# Side-chain recognition between a minibinder and a bacterial SIS domain

The target is a bacterial protein containing a SIS domain. Its site is a largely helical surface, with a hydrophobic stretch bordered by acidic residues, a short strand and loops. All structures and binding effects described here come from computation, and none has been measured.

Target sequence: MADELTDKIVDLAKIITDVYRSGGKVLLMGNGGNGADAEHIAGELVGRVKNNVRPGLPAIAVTTNTSVLTAVGNDFGFEFLFHRQIDAFGKKGDVAIGFSSSGNSKNIIKAFELAKQKGIKTVSLTGGDGGVLAKTADININIPTYTHPRIQEAHLTVGHMVCEFVEEELYGKR

Starting minibinder, 71 residues: SIKIDQAGLKRLMKNKDPEIRAFAKKLYKDENAFTMKEIMSYYANTEDRDFHDFLAQLIYVVLRRRYKEVQ

Predicted structure:
């Protein structure tokens, strides 16, 4: 049965596939537990899901460089933690994926504003009512609950499935 | 898997929680009874581990079927 959320999740896999076919990369961001989701999904793309003979797929979690995070936070403000890295690493044709249980994470909203200006597709994974990021991202996948650990678990489930589909589409049966 | 876990579904029909039993019976009668939004809502809100594990597999089945359908 096709419904809007099912189609959005499948479409996300197609968007990432097309980004990779065009030579782009995935930039992933999130705060706290959402940052762990960003790192996990980057690991699936760079490493593997099921296929251990494929090349690494370019994905960067912009959550991991503590020197960048602390310098940007100190010098520009916490709202610019991911924005500065979109500025440095983001290019037209890339996709930026933001995990935000509330949908209102200011540092993701700021990063997505710049991503749009740079021609980078924006994807939000949110919870609750989806917040600002559900309304402003090019694609939004919202988990309709306010229990943050459950939202993050669902986001990871979606992320795993999306990565599996991307891997199969690019490198499935050869 | 392309197929819904029938053993899991039959176990849920005997679950202590009447809402979980009702879910299982409805799904048994009609595999299209629930939208992904509804499935995700149950998945994100349940504290029953057996139901949670079943819902994770159901999500996989629904997405796998749709992905194959629109290839």
């Amino acid at each position: 049965m096709a419904d809007e959320l099912t189609d959005k999740i499948v479409d996300l896999a197609k968007i990432i596939t097309d980004v990779y076919r065009s030579g782009g990369k995935v930039l992933l961001m999130g705060n706290g537990g959402n940052g762990a989701d960003a790192e996990h999904i980057a690991g699936e793309l760079v490493g593997r899901v099921k296929n251990n003979v494929r090349p690494g797929l370019p994905a960067i979690a912009v959550t991991t460089n503590t020197s960048v995070l602390t310098a940007v936070g100190n010098d520009f403000g916490f709202e610019f933690l991911f924005h500065r890295q979109i500025d440095a690493f983001g290019k037209k044709g890339d996709v930026a994926i933001g995990f935000s249980s509330s949908g209102n994470s200011k540092n993701i909203i700021k990063a997505f504003e710049l991503a749009k200006q740079k021609g980078i597709k924006t994807v939000s994974l949110t919870g609750g009512d989806g917040g600002v990021l559900a309304k402003t991202a090019d694609i939004n996948i919202n988990i309709p609950t306010y229990t943050h650990p459950r939202i993050q678990e669902a986001h990871l489930t979606v992320g795993h499935m999306v990565c599996e589909f991307v891997e199969e589409e690019l490198y499935g049966k050869r | 898997s392309i197929k819904i876990d029938q053993a899991g579904l039959k176990r849920l029909m005997k679950n202590k929680d009447p809402e979980i039993r009702a879910f299982a019976k409805k799904l048994y009668k009609d595999e299209n009874a629930f939208t992904m939004k509804e499935i995700m809502s149950y998945y994100a809100n349940t504290e029953d581990r057996d139901f949670h594990d079943f819902l994770a597999q159901l999500i996989y089945v629904v997405l796998r079927r749709r992905y194959k359908e629109v290839q």

The binder docks mainly through its third and fourth helices. Helix 3 runs from target Leu5 toward Ile143 and Thr145, while helix 4 lies across target Thr6, Ile9, Met161 and Phe165. Each mutant is compared with its parent, the best design so far. Replacements are always in the binder.

## 1. Lys14 to Asn

Replacing Lys14 with Asn leaves predicted binding about the same. Neither side chain makes steady contact with the target from this position in helix 1. The starting design remains the parent.

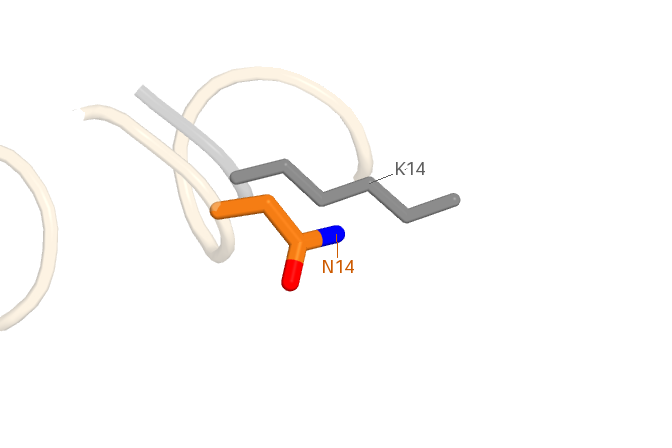
Lys14 to Asn, with the old side chain gray and the new one orange; target residues, blue in these close-ups, are too distant to appear. In every panel, a dashed line is a polar contact in that particular model; the discussion ignores those that don't recur across predictions.

## 2. Ala44 to Lys

Changing Ala44 to Lys is predicted to diminish binding sharply. The alanine in helix 3 rests against target Thr145, whereas the mutant cannot be placed with confidence. A long, charged side chain probably fits poorly here, and it is discarded.

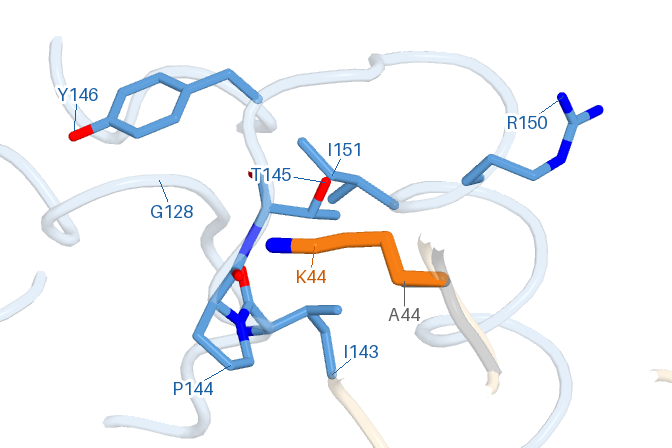
Ala44 to Lys, laid onto the parent's pose near target Thr145, Tyr146 and Arg150.

## 3. Met40 to Gln

Met40 to Gln is predicted to diminish binding. Both side chains reach from helix 3 to target Ile143, but a polar amide is presumably a poorer partner for that hydrocarbon surface. Methionine stays.

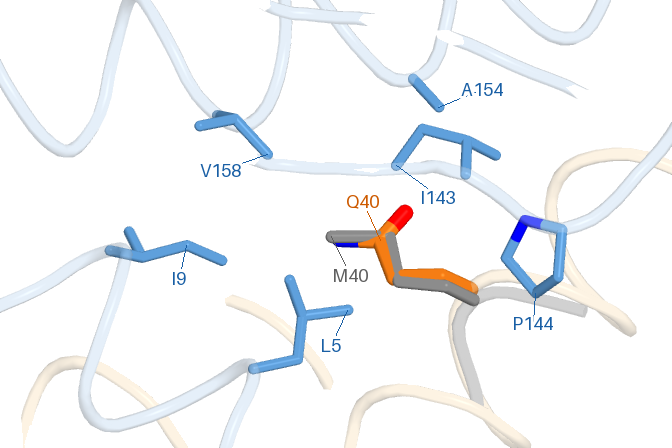
Met40 to Gln among target Leu5, Ile143 and Val158.

## 4. Leu63 to Trp

With Trp in place of Leu63, binding is predicted to diminish greatly. The leucine in helix 4 nestles among target Thr6, Ile9, Met161 and Phe165, and the mutant has no reliable docking arrangement. The indole is likely too large, so leucine is kept.

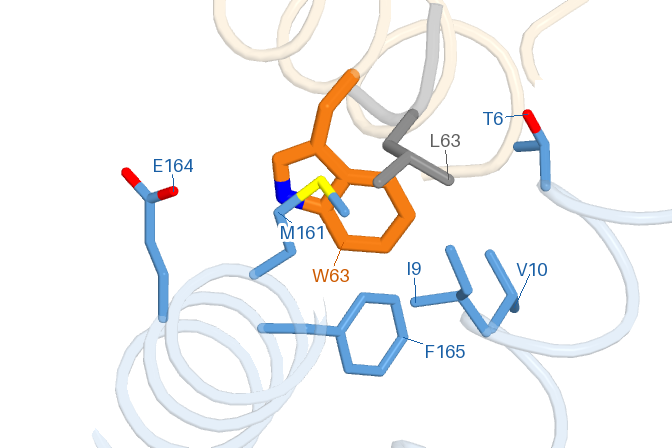
Leu63 to Trp beside target Thr6, Ile9, Met161 and Phe165.

## 5. Thr35 to Ser, Met40 to Phe, Arg64 to Lys, Tyr67 to Leu

Together, Thr35 to Ser, Met40 to Phe, Arg64 to Lys and Tyr67 to Leu are predicted to diminish binding. Ser35 still touches target Asp3, and Phe40 reaches beyond target Ile143 to Leu5, Ala154 and Val158. However, Lys64 loses the arginine's salt bridges to target Glu164 and Glu168, and Leu67 loses the tyrosine's hydrogen bonds to target Glu169 and the Phe165 backbone. These losses may outweigh the added packing. The set is dropped.

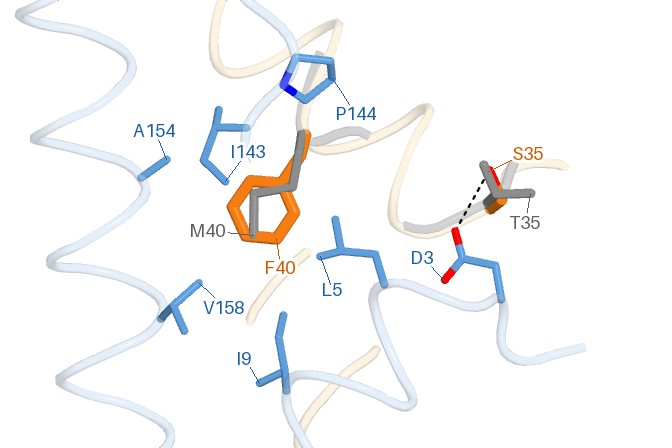
Met40 to Phe and Thr35 to Ser, with target Asp3, Leu5, Ile143 and Val158.

## 6. Tyr67 to Lys

Tyr67 to Lys is predicted to boost binding. This helix 4 position still packs against target Phe165, while a salt bridge to target Glu169 replaces the tyrosine's hydrogen bonds. Lysine plausibly suits this border by offering methylene groups to the ring and a charge to the carboxylate. The mutant becomes the parent.

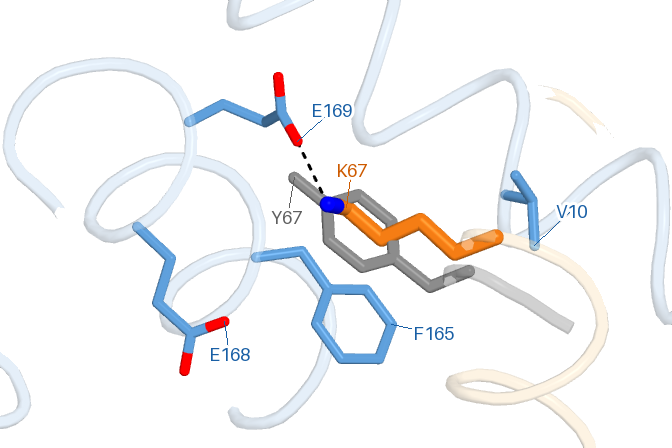
Tyr67 to Lys beside target Phe165, Glu168 and Glu169.

## 7. Met40 to Phe, Ala44 to Val, Val62 to Leu, Lys67 to Leu

Combining Met40 to Phe, Ala44 to Val, Val62 to Leu and Lys67 to Leu barely alters predicted binding. Phe40 spreads across target Leu5, Ile9, Ala154 and Val158, and Val44 keeps the contact with target Thr145. Leu62 finds no steady partner, and Leu67 gives up the salt bridge to target Glu169. Gains and losses may cancel, and the parent stands.

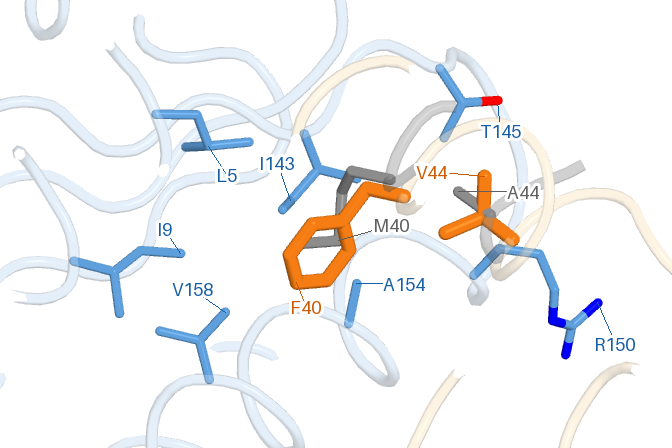
Met40 to Phe and Ala44 to Val near target Leu5, Ile143, Thr145 and Val158.

## 8. Leu63 to Tyr

Substituting Tyr for Leu63 is predicted to diminish binding severely. As with tryptophan, no convincing complex emerges. The hollow between target Ile9, Met161 and Phe165 appears unable to take a bulky aromatic ring, so leucine remains.

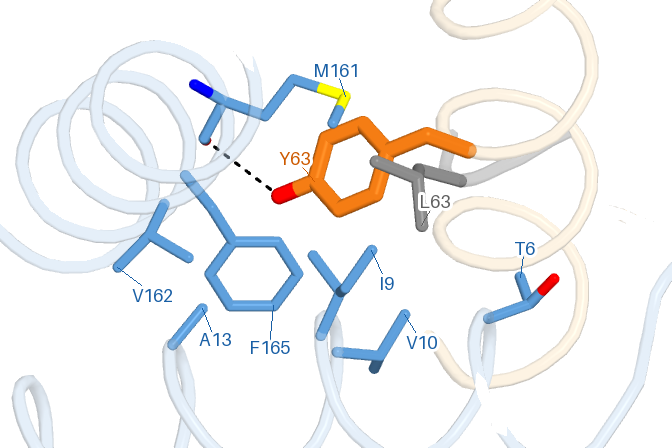
Leu63 to Tyr among target Ile9, Met161, Val162 and Phe165.

## 9. Met36 to Leu, Tyr60 to Phe, Arg66 to Val, Gln71 to Leu

The mutant carrying Met36 to Leu, Tyr60 to Phe, Arg66 to Val and Gln71 to Leu is predicted to diminish binding steeply. Its placement is uncertain. In the parent, Met36 packs against target Leu5 and Thr6, Tyr60 hydrogen-bonds to target Glu164, and Arg66 pairs with target Asp7. Phenylalanine and valine cannot supply those polar links, but no single replacement can be blamed. None is kept.

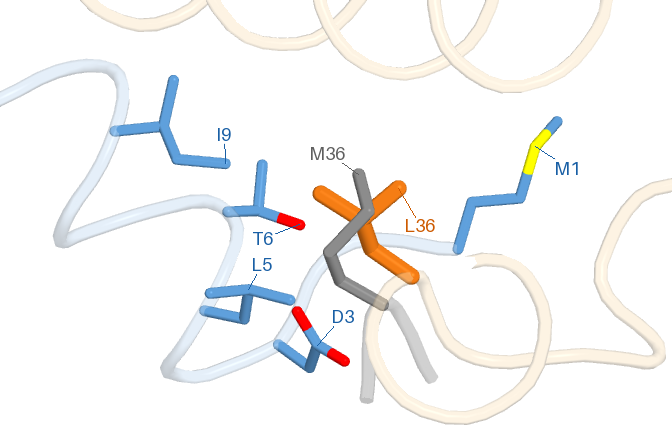
Met36 to Leu near target Asp3, Leu5 and Thr6.

## 10. Met40 to Phe, Ala56 to Leu, Tyr60 to Phe, Gln71 to Leu

Predicted binding holds roughly level with Met40 to Phe, Ala56 to Leu, Tyr60 to Phe and Gln71 to Leu. Phe40 again packs broadly, Leu56 grazes target Thr157, and Leu71 reaches target Val10, Lys14 and Glu169. Phe60 keeps target Met161 but loses the hydrogen bond to Glu164. The parent is retained.

Since Phe60 and Leu71 are tolerated here, suspicion for mutant 9 shifts toward positions 36 and 66.

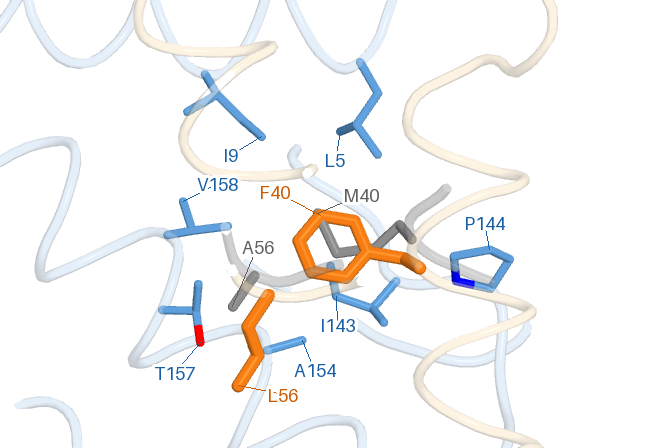
Met40 to Phe and Ala56 to Leu, with target Ile143, Ala154, Thr157 and Val158.

## 11. Gln71 to Asn

Shortening Gln71 to Asn is predicted to diminish binding. Either terminal residue only brushes target Glu169. Elsewhere, binder Met40 loses target Pro144 and binder Thr46 gains a backbone hydrogen bond to target Arg150. These contacts offer no clear explanation, and glutamine stays.

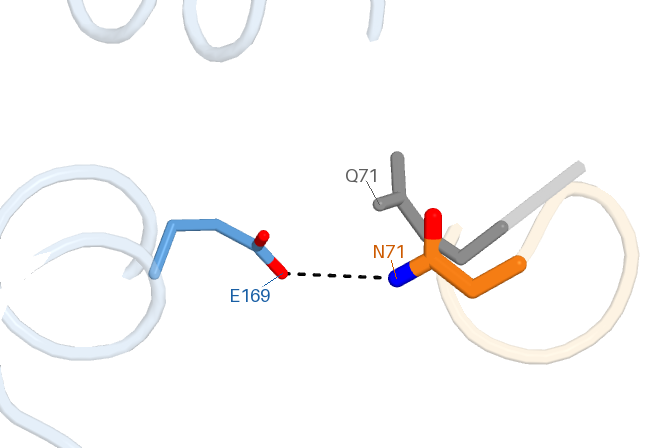
Gln71 to Asn beside target Glu169.

## 12. Asn45 to Ser, Ala56 to Glu, Arg64 to Leu, Lys67 to Tyr

As a group, Asn45 to Ser, Ala56 to Glu, Arg64 to Leu and Lys67 to Tyr are predicted to boost binding. Ser45 loses the hydrogen bond to target Thr145, and Glu56 lightly touches target Thr157 and Met161. Leu64 abandons the arginine's salt bridges but still packs on target Phe165. The restored Tyr67 contacts target Val10 and Phe165 and regains its hydrogen bonds.

Nonpolar cover around Phe165 may compensate for the lost ion pairs, though the credit cannot be divided. All four replacements pass into the new parent.

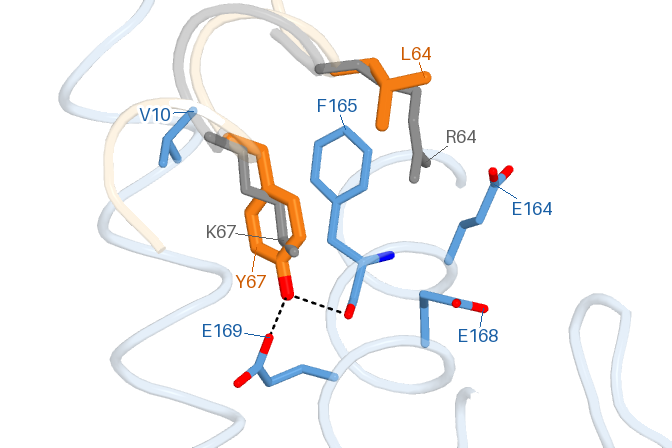
Lys67 to Tyr and Arg64 to Leu near target Val10, Glu164, Phe165 and Glu169.

## 13. Thr35 to Met, Met36 to Ile, Thr46 to Val, Tyr67 to Leu

Introducing Thr35 to Met, Met36 to Ile, Thr46 to Val and Tyr67 to Leu is predicted to diminish binding drastically. No dependable bound structure results. Leucine cannot reproduce the hydrogen bonds of Tyr67, and β-branched isoleucine may fit poorly against target Leu5 and Thr6. The cause remains unresolved, and the set is discarded.

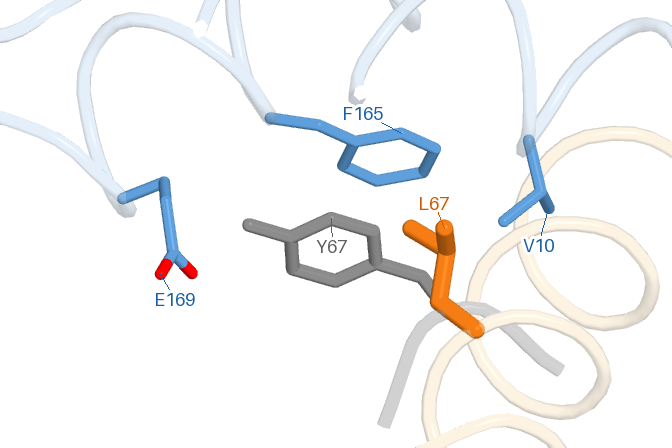
Tyr67 to Leu, laid onto the parent's pose beside target Val10, Phe165 and Glu169.

## 14. Ala44 to Val

On its own, Ala44 to Val is predicted to boost binding. The parent's alanine lies against target Arg150, whereas valine packs on target Thr145, and binder Met40 regains target Pro144. A compact nonpolar group seems to fill space that could not accommodate lysine. This mutant becomes the parent.

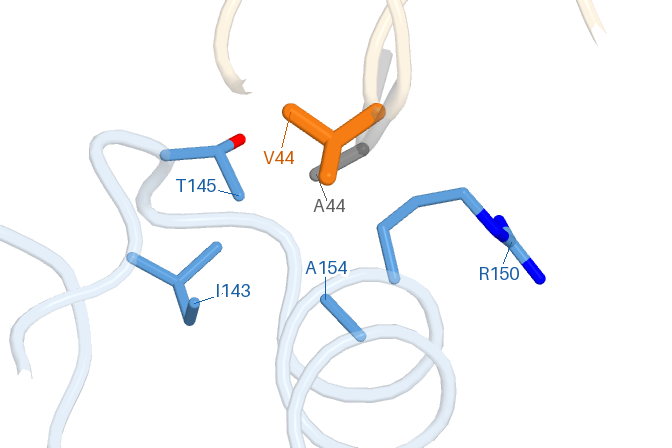
Ala44 to Val among target Ile143, Thr145, Arg150 and Ala154.

## 15. Leu64 to Tyr

Leu64 to Tyr has little effect on predicted binding. Tyrosine preserves the packing on target Phe165 and adds a hydrogen bond to target Glu168, which may gain little over bonding to water. Leucine is retained.

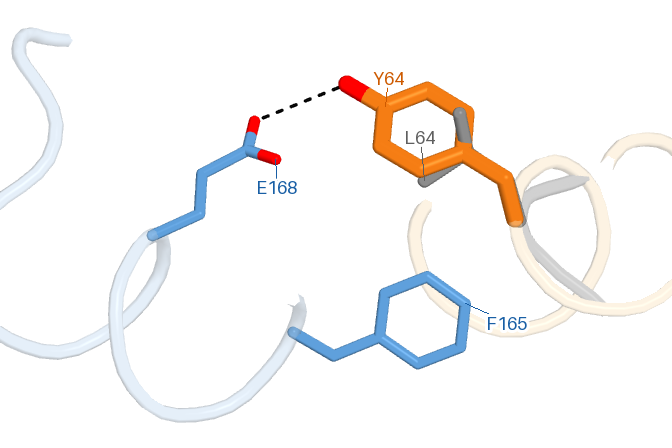
Leu64 to Tyr beside target Phe165 and Glu168.

## 16. Ser41 to Ala

Exchanging Ser41 for Ala leaves predicted binding essentially unchanged. Both residues merely skim target Pro144 from helix 3, so the hydroxyl seems dispensable. The parent stands.

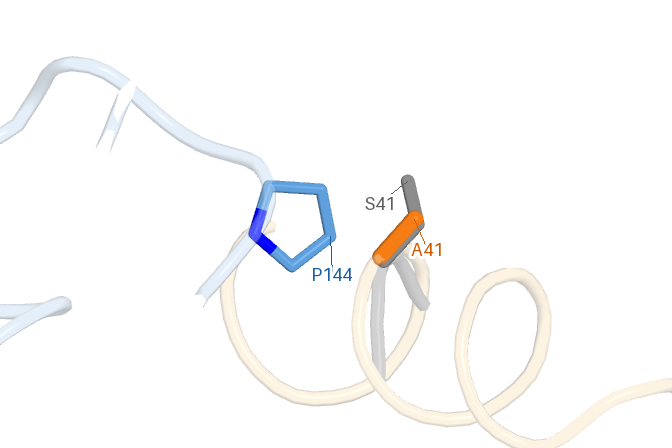
Ser41 to Ala beside target Pro144.

## 17. Lys3 to Glu, Ser41 to Ala, Glu47 to Asp, Gln57 to His

Lys3 to Glu, Ser41 to Ala, Glu47 to Asp and Gln57 to His are jointly neutral for predicted binding. Ala41 again skims target Pro144, and the other positions lack steady target contacts before and after. None is adopted.

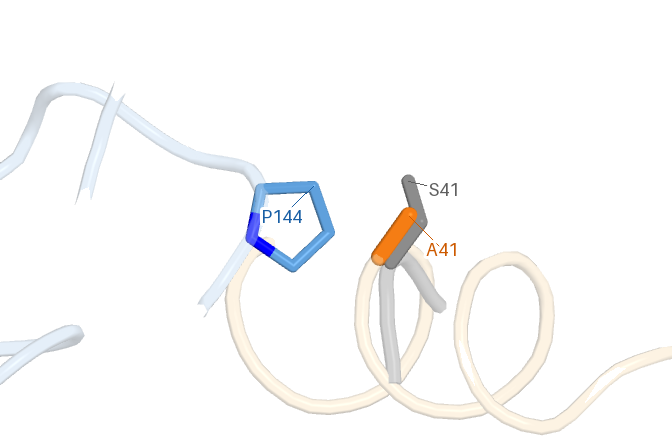
Ser41 to Ala in this combination, next to target Pro144.

## 18. Asn15 to His

With Asn15 changed to His, predicted binding is much as before. Neither residue engages the target from this loop, and the parent is kept.

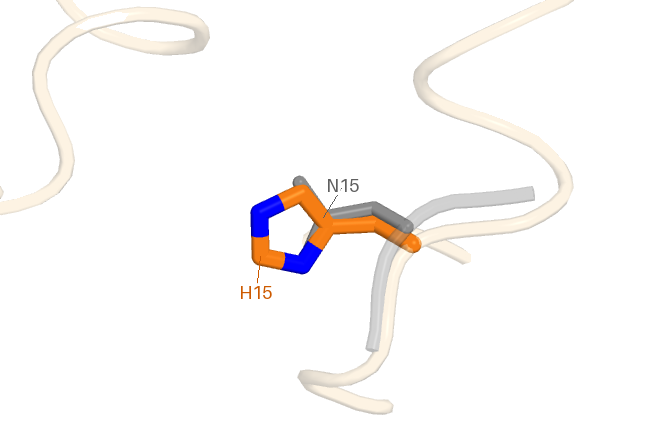
Asn15 to His, with no target residue near enough to be drawn.

## What the target asks of a binder

The best design is mutant 14, which differs from the start by Ala44 to Val, Asn45 to Ser, Ala56 to Glu and Arg64 to Leu. It is predicted to bind far better than the starting design, with a confidently modelled interface.

Final sequence: SIKIDQAGLKRLMKNKDPEIRAFAKKLYKDENAFTMKEIMSYYVSTEDRDFHDFLEQLIYVVLLRRYKEVQ

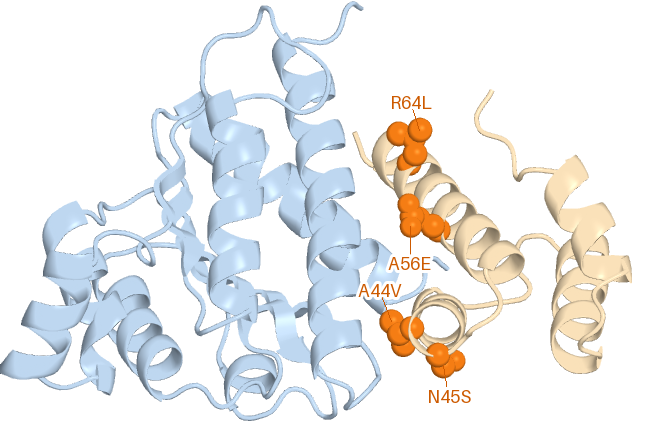
The final complex, with the target pale blue, the binder pale orange and the side chains that differ from the start as orange spheres.

Along binder helix 3, the predictions favor nonpolar side chains of suitable size: Met40 against target Ile143 and Pro144, and a compact Val44 against target Thr145. Phe40 packs more widely, but no combination containing it improves on its parent. Met36, against target Leu5 and Thr6, is prudent to keep, although it is never changed alone.

Along helix 4, they favor Leu63 between target Ile9 and Phe165, with leucine or tyrosine at 64 also covering Phe165. Position 67 suits a residue that both packs on that ring and bonds to target Glu169, as lysine and tyrosine do. Arg66 and Tyr60 provide polar links to target Asp7 and Glu164, though their individual worth is unsettled.

The predictions argue against tryptophan or tyrosine at binder position 63, lysine at 44, glutamine at 40 and asparagine at 71, and show little to gain from the replacements tried away from the interface.